# Recognition of a bacterial glutaredoxin by a helical minibinder

The target, a bacterial glutaredoxin: MTTITIYTTSYCPYCVRAKQLLDNKQVAYQEIDVSDRSLRSKMTELTGGTTVPQIVINGQATGGCDELYALERAGELDKLLS

The starting binder, 69 residues long: SNNLSPAELEANIREGAASKRDFFNRLPPSEDPRATFRWLMRHARRDGAARRVLAADRRVFEEWLRRQQ

Computed backbone of the complex, before any changes:
Amino acid sequence: MTTITIYTTSYCPYCVRAKQLLDNKQVAYQEIDVSDRSLRSKMTELTGGTTVPQIVINGQATGGCDELYALERAGELDKLLS
Amino acid sequence: SNNLSPAELEANIREGAASKRDFFNRLPPSEDPRATFRWLMRHARRDGAARRVLAADRRVFEEWLRRQQ
């Protein structure tokens, strides 16, 4: 079973784009809103990233929106999601 | 999210504005900016974005549009 977490804010266009790709894959994911600064700090500790979105697949931080779409273009995203 | 301090809300608005300016600056020529903006606003409203955030988003987009002329 694949676990997917995406860290977002509601005012982030790249978060909307990343969620759109995940929705198109018809996968379930947990969304964590990091508008609170302490939650943002926790995200950075867990992922190494300071900006949103950050996507974690099966415990592996994979980066943000650009990285998610790069995996898709390379044909590698489906393998990670399976 | 409904417990944000005024300072946290202002910081989030500034971060969001910067992100949206970058996003529209990188928009491919094949994408319609007005349709893209409407799509983003629809998603923000579904996610419960505060009115101040939505208003700031409109100002960013309108400013960006003026610079394209």

The site centres on target Y11, P13, Y14 and V16, which offer rings and nonpolar surface. Around them lie the target's charged R17, K19, E31, D36, R37, R40 and D66. The binder meets this surface mainly with the first two of its three helices.

Both the complexes and the binding outcomes described here come from computation, not measurement. Each mutant is made from the best design so far, called the reference, and is compared with it.

## The charged rim

D47K reverses a charge in binder helix 2, where the aspartate forms a salt bridge with target K19. The result is a predicted gain, and the mutant becomes the reference. The lysine lies against target S10 and pairs with target E31, which apparently outweighs having the positive target K19 nearby.

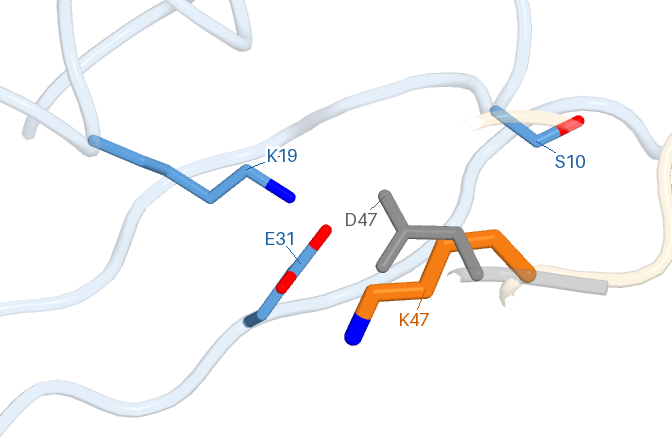
D47K beside target S10, K19 and E31, with the old side chain gray, the new one orange and target residues blue. In every panel, a dashed line is a polar contact in that particular model; the discussion ignores those that don't recur across predictions.

E31D shortens the binder's own E31, a loop residue that pairs with target R17. A large predicted loss follows, and the mutant cannot be placed reliably on the target. Since the charge is unchanged, the salt bridge probably depends on the reach of glutamate.

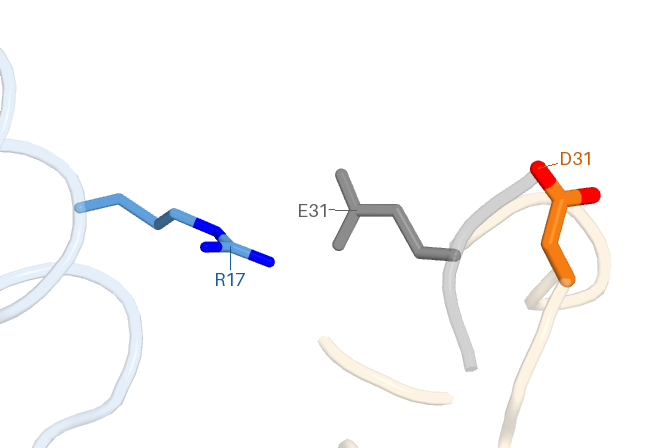
E31D, laid onto the reference pose, with target R17.

N12D puts a charge on a binder helix 1 residue that rests against target Y11 and hydrogen bonds to target Y11, R37 and the S35 backbone. This is also a large predicted loss, with no dependable binding mode. Aspartate keeps the shape of asparagine but cannot donate a hydrogen bond, which may matter in this version of the interface.

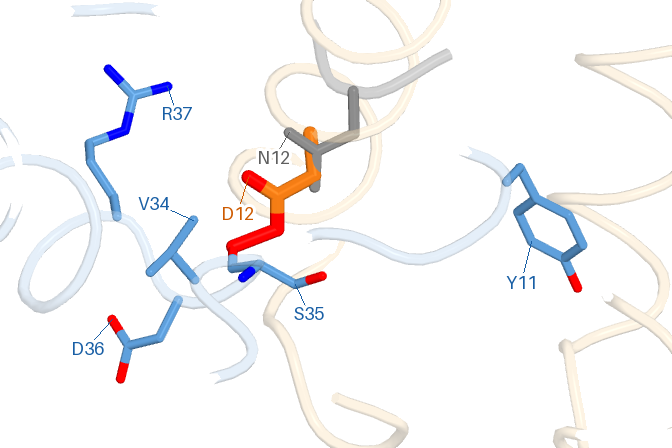
N12D among target Y11, V34, S35, D36 and R37.

## Around target Y11, P13 and V16

K20M replaces a binder helix 1 lysine that touches target P13 and hydrogen bonds to the backbone of target Y11. It brings a predicted gain and is carried forward. Methionine gives up the hydrogen bond but keeps the proline contact. An uncharged chain likely suits this nonpolar ring, because shielding a charge from water is costly.

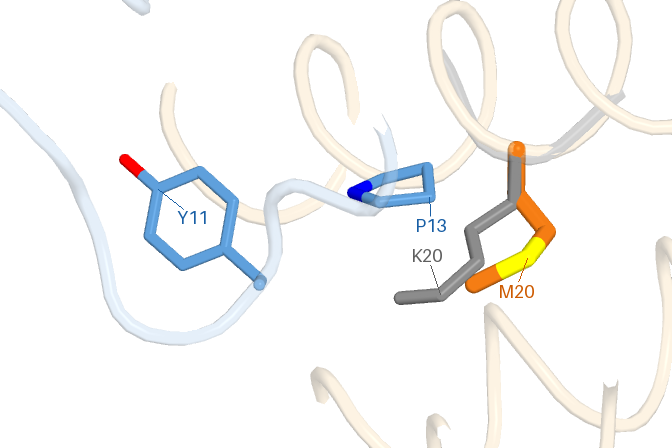
K20M next to target Y11 and P13.

N12Q lengthens the binder amide that hydrogen bonds to target Y11 and the target S35 backbone. The predicted loss is large. Glutamine retains the tyrosine contacts, but the backbone bond disappears, as does the one between binder E8 and target R37. The extra methylene may disturb the fit of helix 1 along this part of the target.

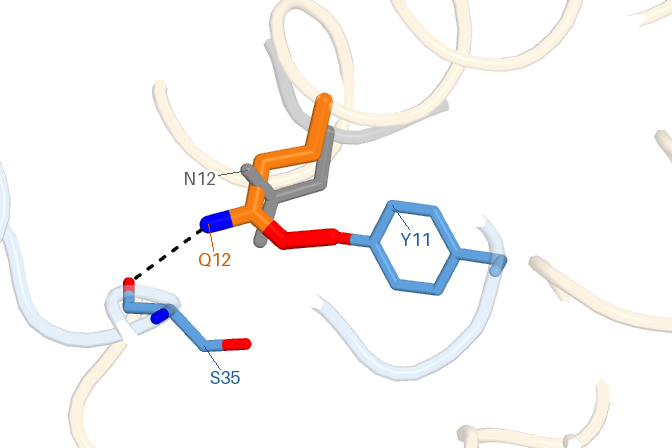
N12Q with target Y11 and S35.

E15D shortens a binder helix 1 glutamate that pairs with target R40 while touching and hydrogen bonding to target Y11. The mutant suffers a large predicted loss, and its placement becomes uncertain. Aspartate is probably too short to serve both partners.

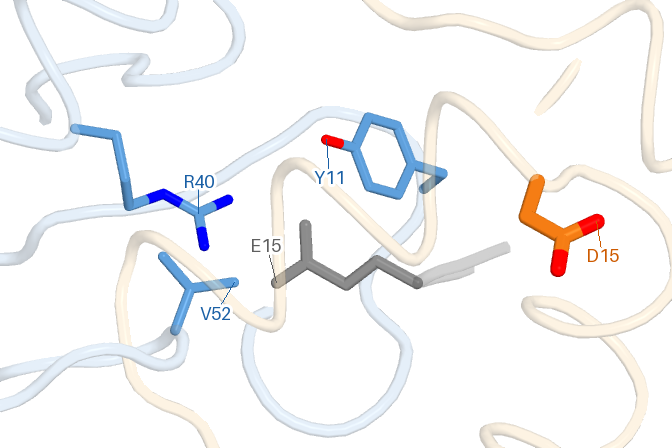
E15D, laid onto the reference pose, with target Y11, R40 and V52.

W39F trims an aromatic side chain in binder helix 2 that leans on target V16. A large predicted gain makes this the new reference. Phenylalanine keeps the valine contact, while binder N12 and E15 acquire a hydrogen bond and a salt bridge, respectively, with target R37. The smaller ring may let the whole binder settle better, although the local contacts do not explain the size of the effect.

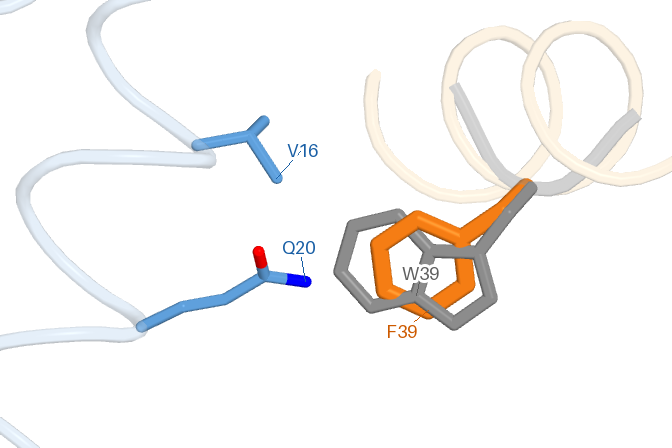
W39F near target V16 and Q20.

S1Y+A49L changes the binder's first residue, which has no lasting target contact, and a loop alanine that grazes target S10 and Y11. Together they produce a large predicted loss. The new tyrosine remains free and the leucine presses against both target residues, but binder N12 loses its hydrogen bonds to target Y11 and R37. Bulk in the loop may displace the binder, though this pair alone cannot assign the cause.

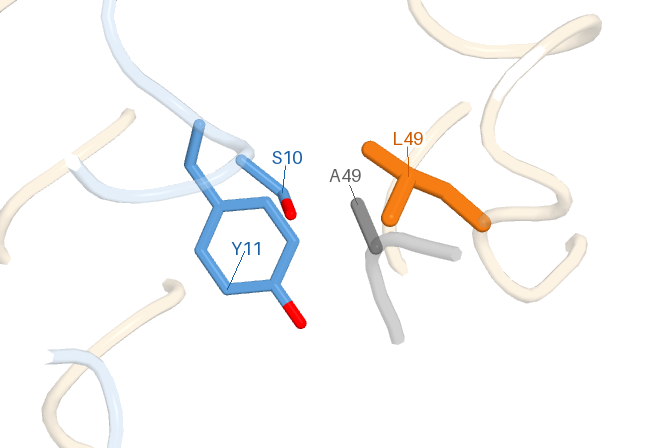
A49L beside target S10 and Y11.

## The edge at target Y14

D22S substitutes a small hydroxyl side chain for the binder helix 1 aspartate that hydrogen bonds to target Y14. The outcome is a large predicted loss. Serine hardly reaches the tyrosine, the binder shifts, and binder N12 loses its bonds to target Y11 and S35. The aspartate may help hold the helix in register.

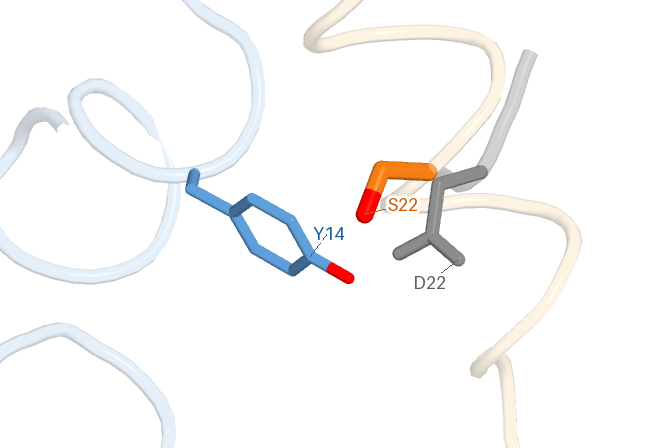
D22S with target Y14.

D22A replaces the same binder partner of target Y14 with a residue that favors helices. Again there is a large predicted loss. Alanine only brushes the tyrosine, and binder N12 and E15 let go of target R37. Both substitutions suggest that the carboxylate's hydrogen bond supports contacts well beyond its own position.

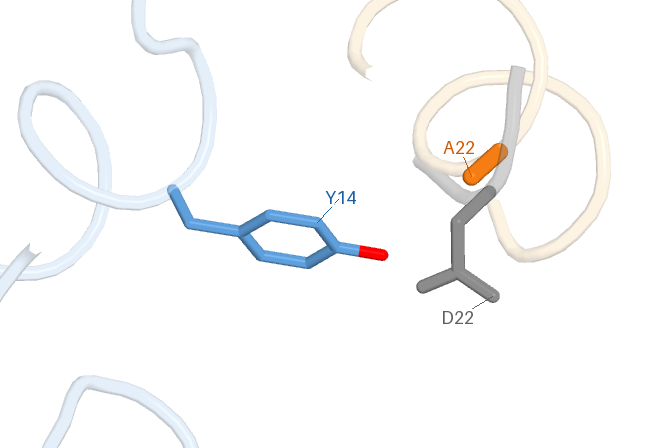
D22A with target Y14.

## The flanks, from target R37 to K19

A11E+D57Q alters binder A11 in helix 1, which has only a glancing contact with target R37, and binder D57 in helix 3, which has the same with target Y11. The pair yields a predicted gain, and both mutations are kept. The glutamate forms a salt bridge with target R37, and the glutamine hydrogen bonds to the target Y11 backbone. Binder S19 and A49 also close against target P13 and S10, respectively. Either mutation, or both, could be responsible.

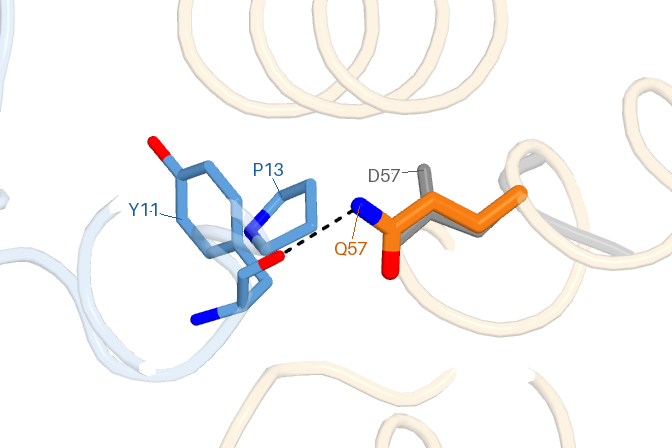
D57Q near target Y11 and P13.

E31R+L40P reverses the binder charge paired with target R17 and replaces the helix 2 leucine that covers target P13 and V16. A large predicted loss results, with no well-defined complex. Arginine would be expected to repel target R17, and proline to disrupt the helix, but their effects are not separated here.

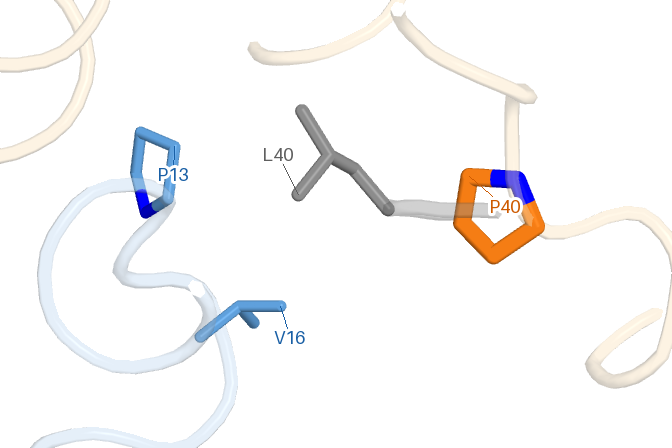
L40P, laid onto the reference pose, with target P13 and V16.

H43E exchanges a binder helix 2 histidine that touches target V16 and hydrogen bonds to target K19. Predicted binding is essentially unchanged, so the reference stands. Glutamate only skims target S10 and V16 and makes no salt bridge with the lysine. The histidine's contacts may be dispensable, or a new contact between binder A49 and target Y11 may compensate.

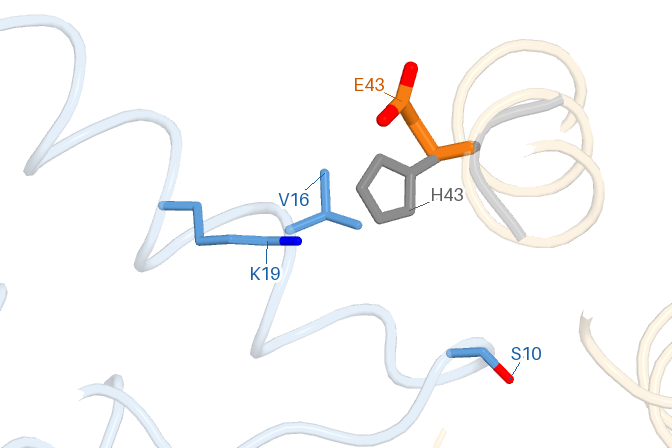
H43E among target S10, V16 and K19.

N12D is now made in the current reference, where the binder asparagine touches target Y11 and hydrogen bonds to it and to the target S35 backbone. This time the prediction is about neutral, and asparagine stays. Aspartate keeps the tyrosine contacts and trades the backbone bond for a salt bridge with target R37. The mutations adopted in the meantime apparently make the interface more tolerant, so a donor here is not an absolute requirement.

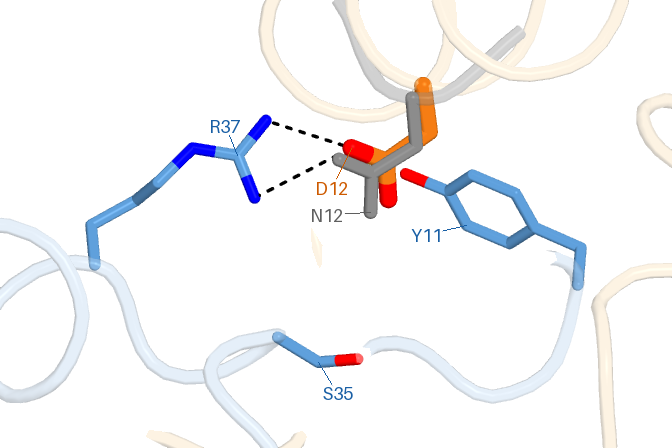
N12D with target Y11, S35 and R37.

K47R varies the binder cation that lies against target S10 and pairs with target E31. Neither a clear gain nor a clear loss is predicted, and lysine is retained. Arginine preserves those interactions and adds packing against the glutamate, suggesting that positive charge on a long chain matters more than its exact shape.

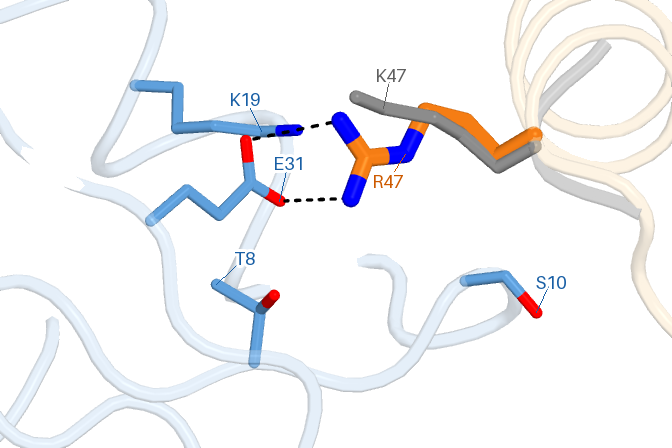
K47R among target T8, S10, K19 and E31.

## The central patch and the target S10 loop

F23Y+Q57F adds a hydroxyl to the binder helix 1 ring seated against target P13, Y14 and R17, and removes the binder amide bonded to the target Y11 backbone. The combination gives a large predicted loss. The new tyrosine keeps its neighbors and hydrogen bonds to target R17, while the new phenylalanine merely rests on target Y11, and binder A49 leaves target S10. Losing the backbone bond or crowding either position could be the cause, as neither mutation is tested alone.

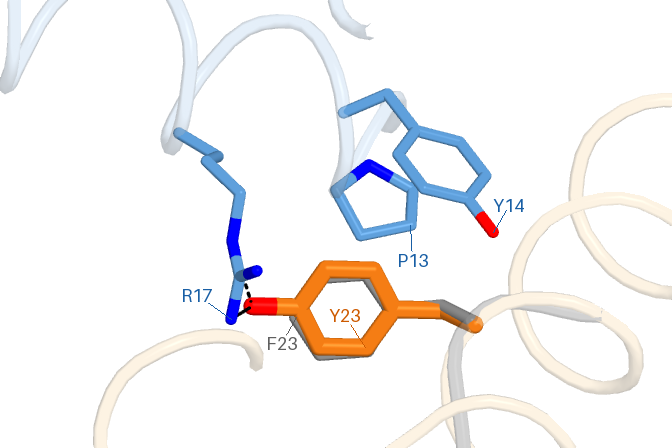
F23Y against target P13, Y14 and R17.

A49L, on its own, enlarges the binder loop alanine that now sits against target S10. The predicted loss is large. Leucine finds no stable contact, binder S19 parts from target P13, and binder H43 loses its bond to target K19. Both mutants containing this leucine lose contacts elsewhere, which suggests that the loop cannot take its bulk without disturbing the fit.

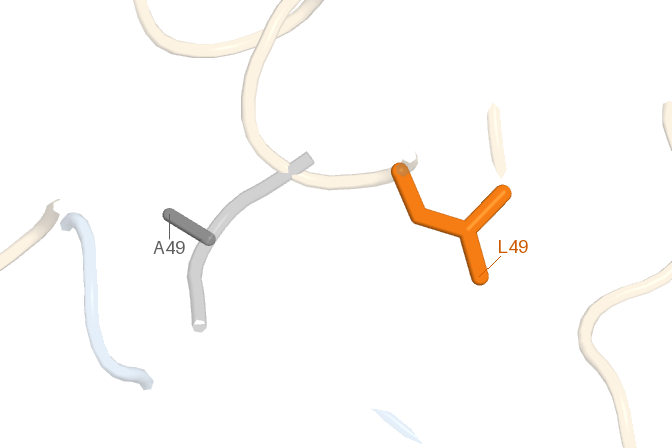
A49L, with the earlier binder laid onto the mutant's pose.

## The interface as a whole

The best design carries A11E+K20M+W39F+D47K+D57Q. It shows a large predicted gain over the start, and its interface is modelled with confidence.

Its sequence: SNNLSPAELEENIREGAASMRDFFNRLPPSEDPRATFRFLMRHARRKGAARRVLAAQRRVFEEWLRRQQ

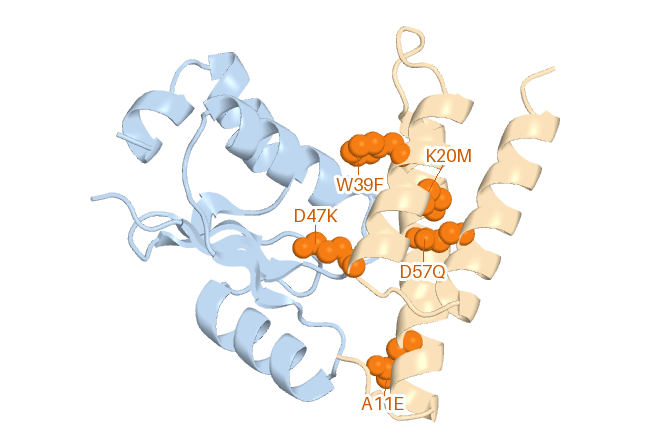
The final complex, with the target pale blue, the binder pale orange and side chains that differ from the start as orange spheres.

The predictions favor a nonpolar centre over target P13, Y14 and V16, supplied by binder M20, F23, F39 and L40. Methionine is preferred to lysine at position 20, and phenylalanine to tryptophan at 39.

Around this centre they favor polar side chains of suitable reach: glutamates at binder 15 and 31 for target R40 and R17, aspartate at binder 22 for target Y14, and lysine or arginine at binder 47 for target E31. Asparagine is the safest choice at binder 12, where aspartate depends on context. Binder E11 and Q57 are favored as a pair, while binder 43 accepts histidine or glutamate.

The binder changes to avoid are shortening the glutamates at 15 and 31, lengthening the amide at 12, removing the carboxylate at 22, and putting a residue as bulky as leucine at 49. E31R+L40P and F23Y+Q57F are disfavored as combinations.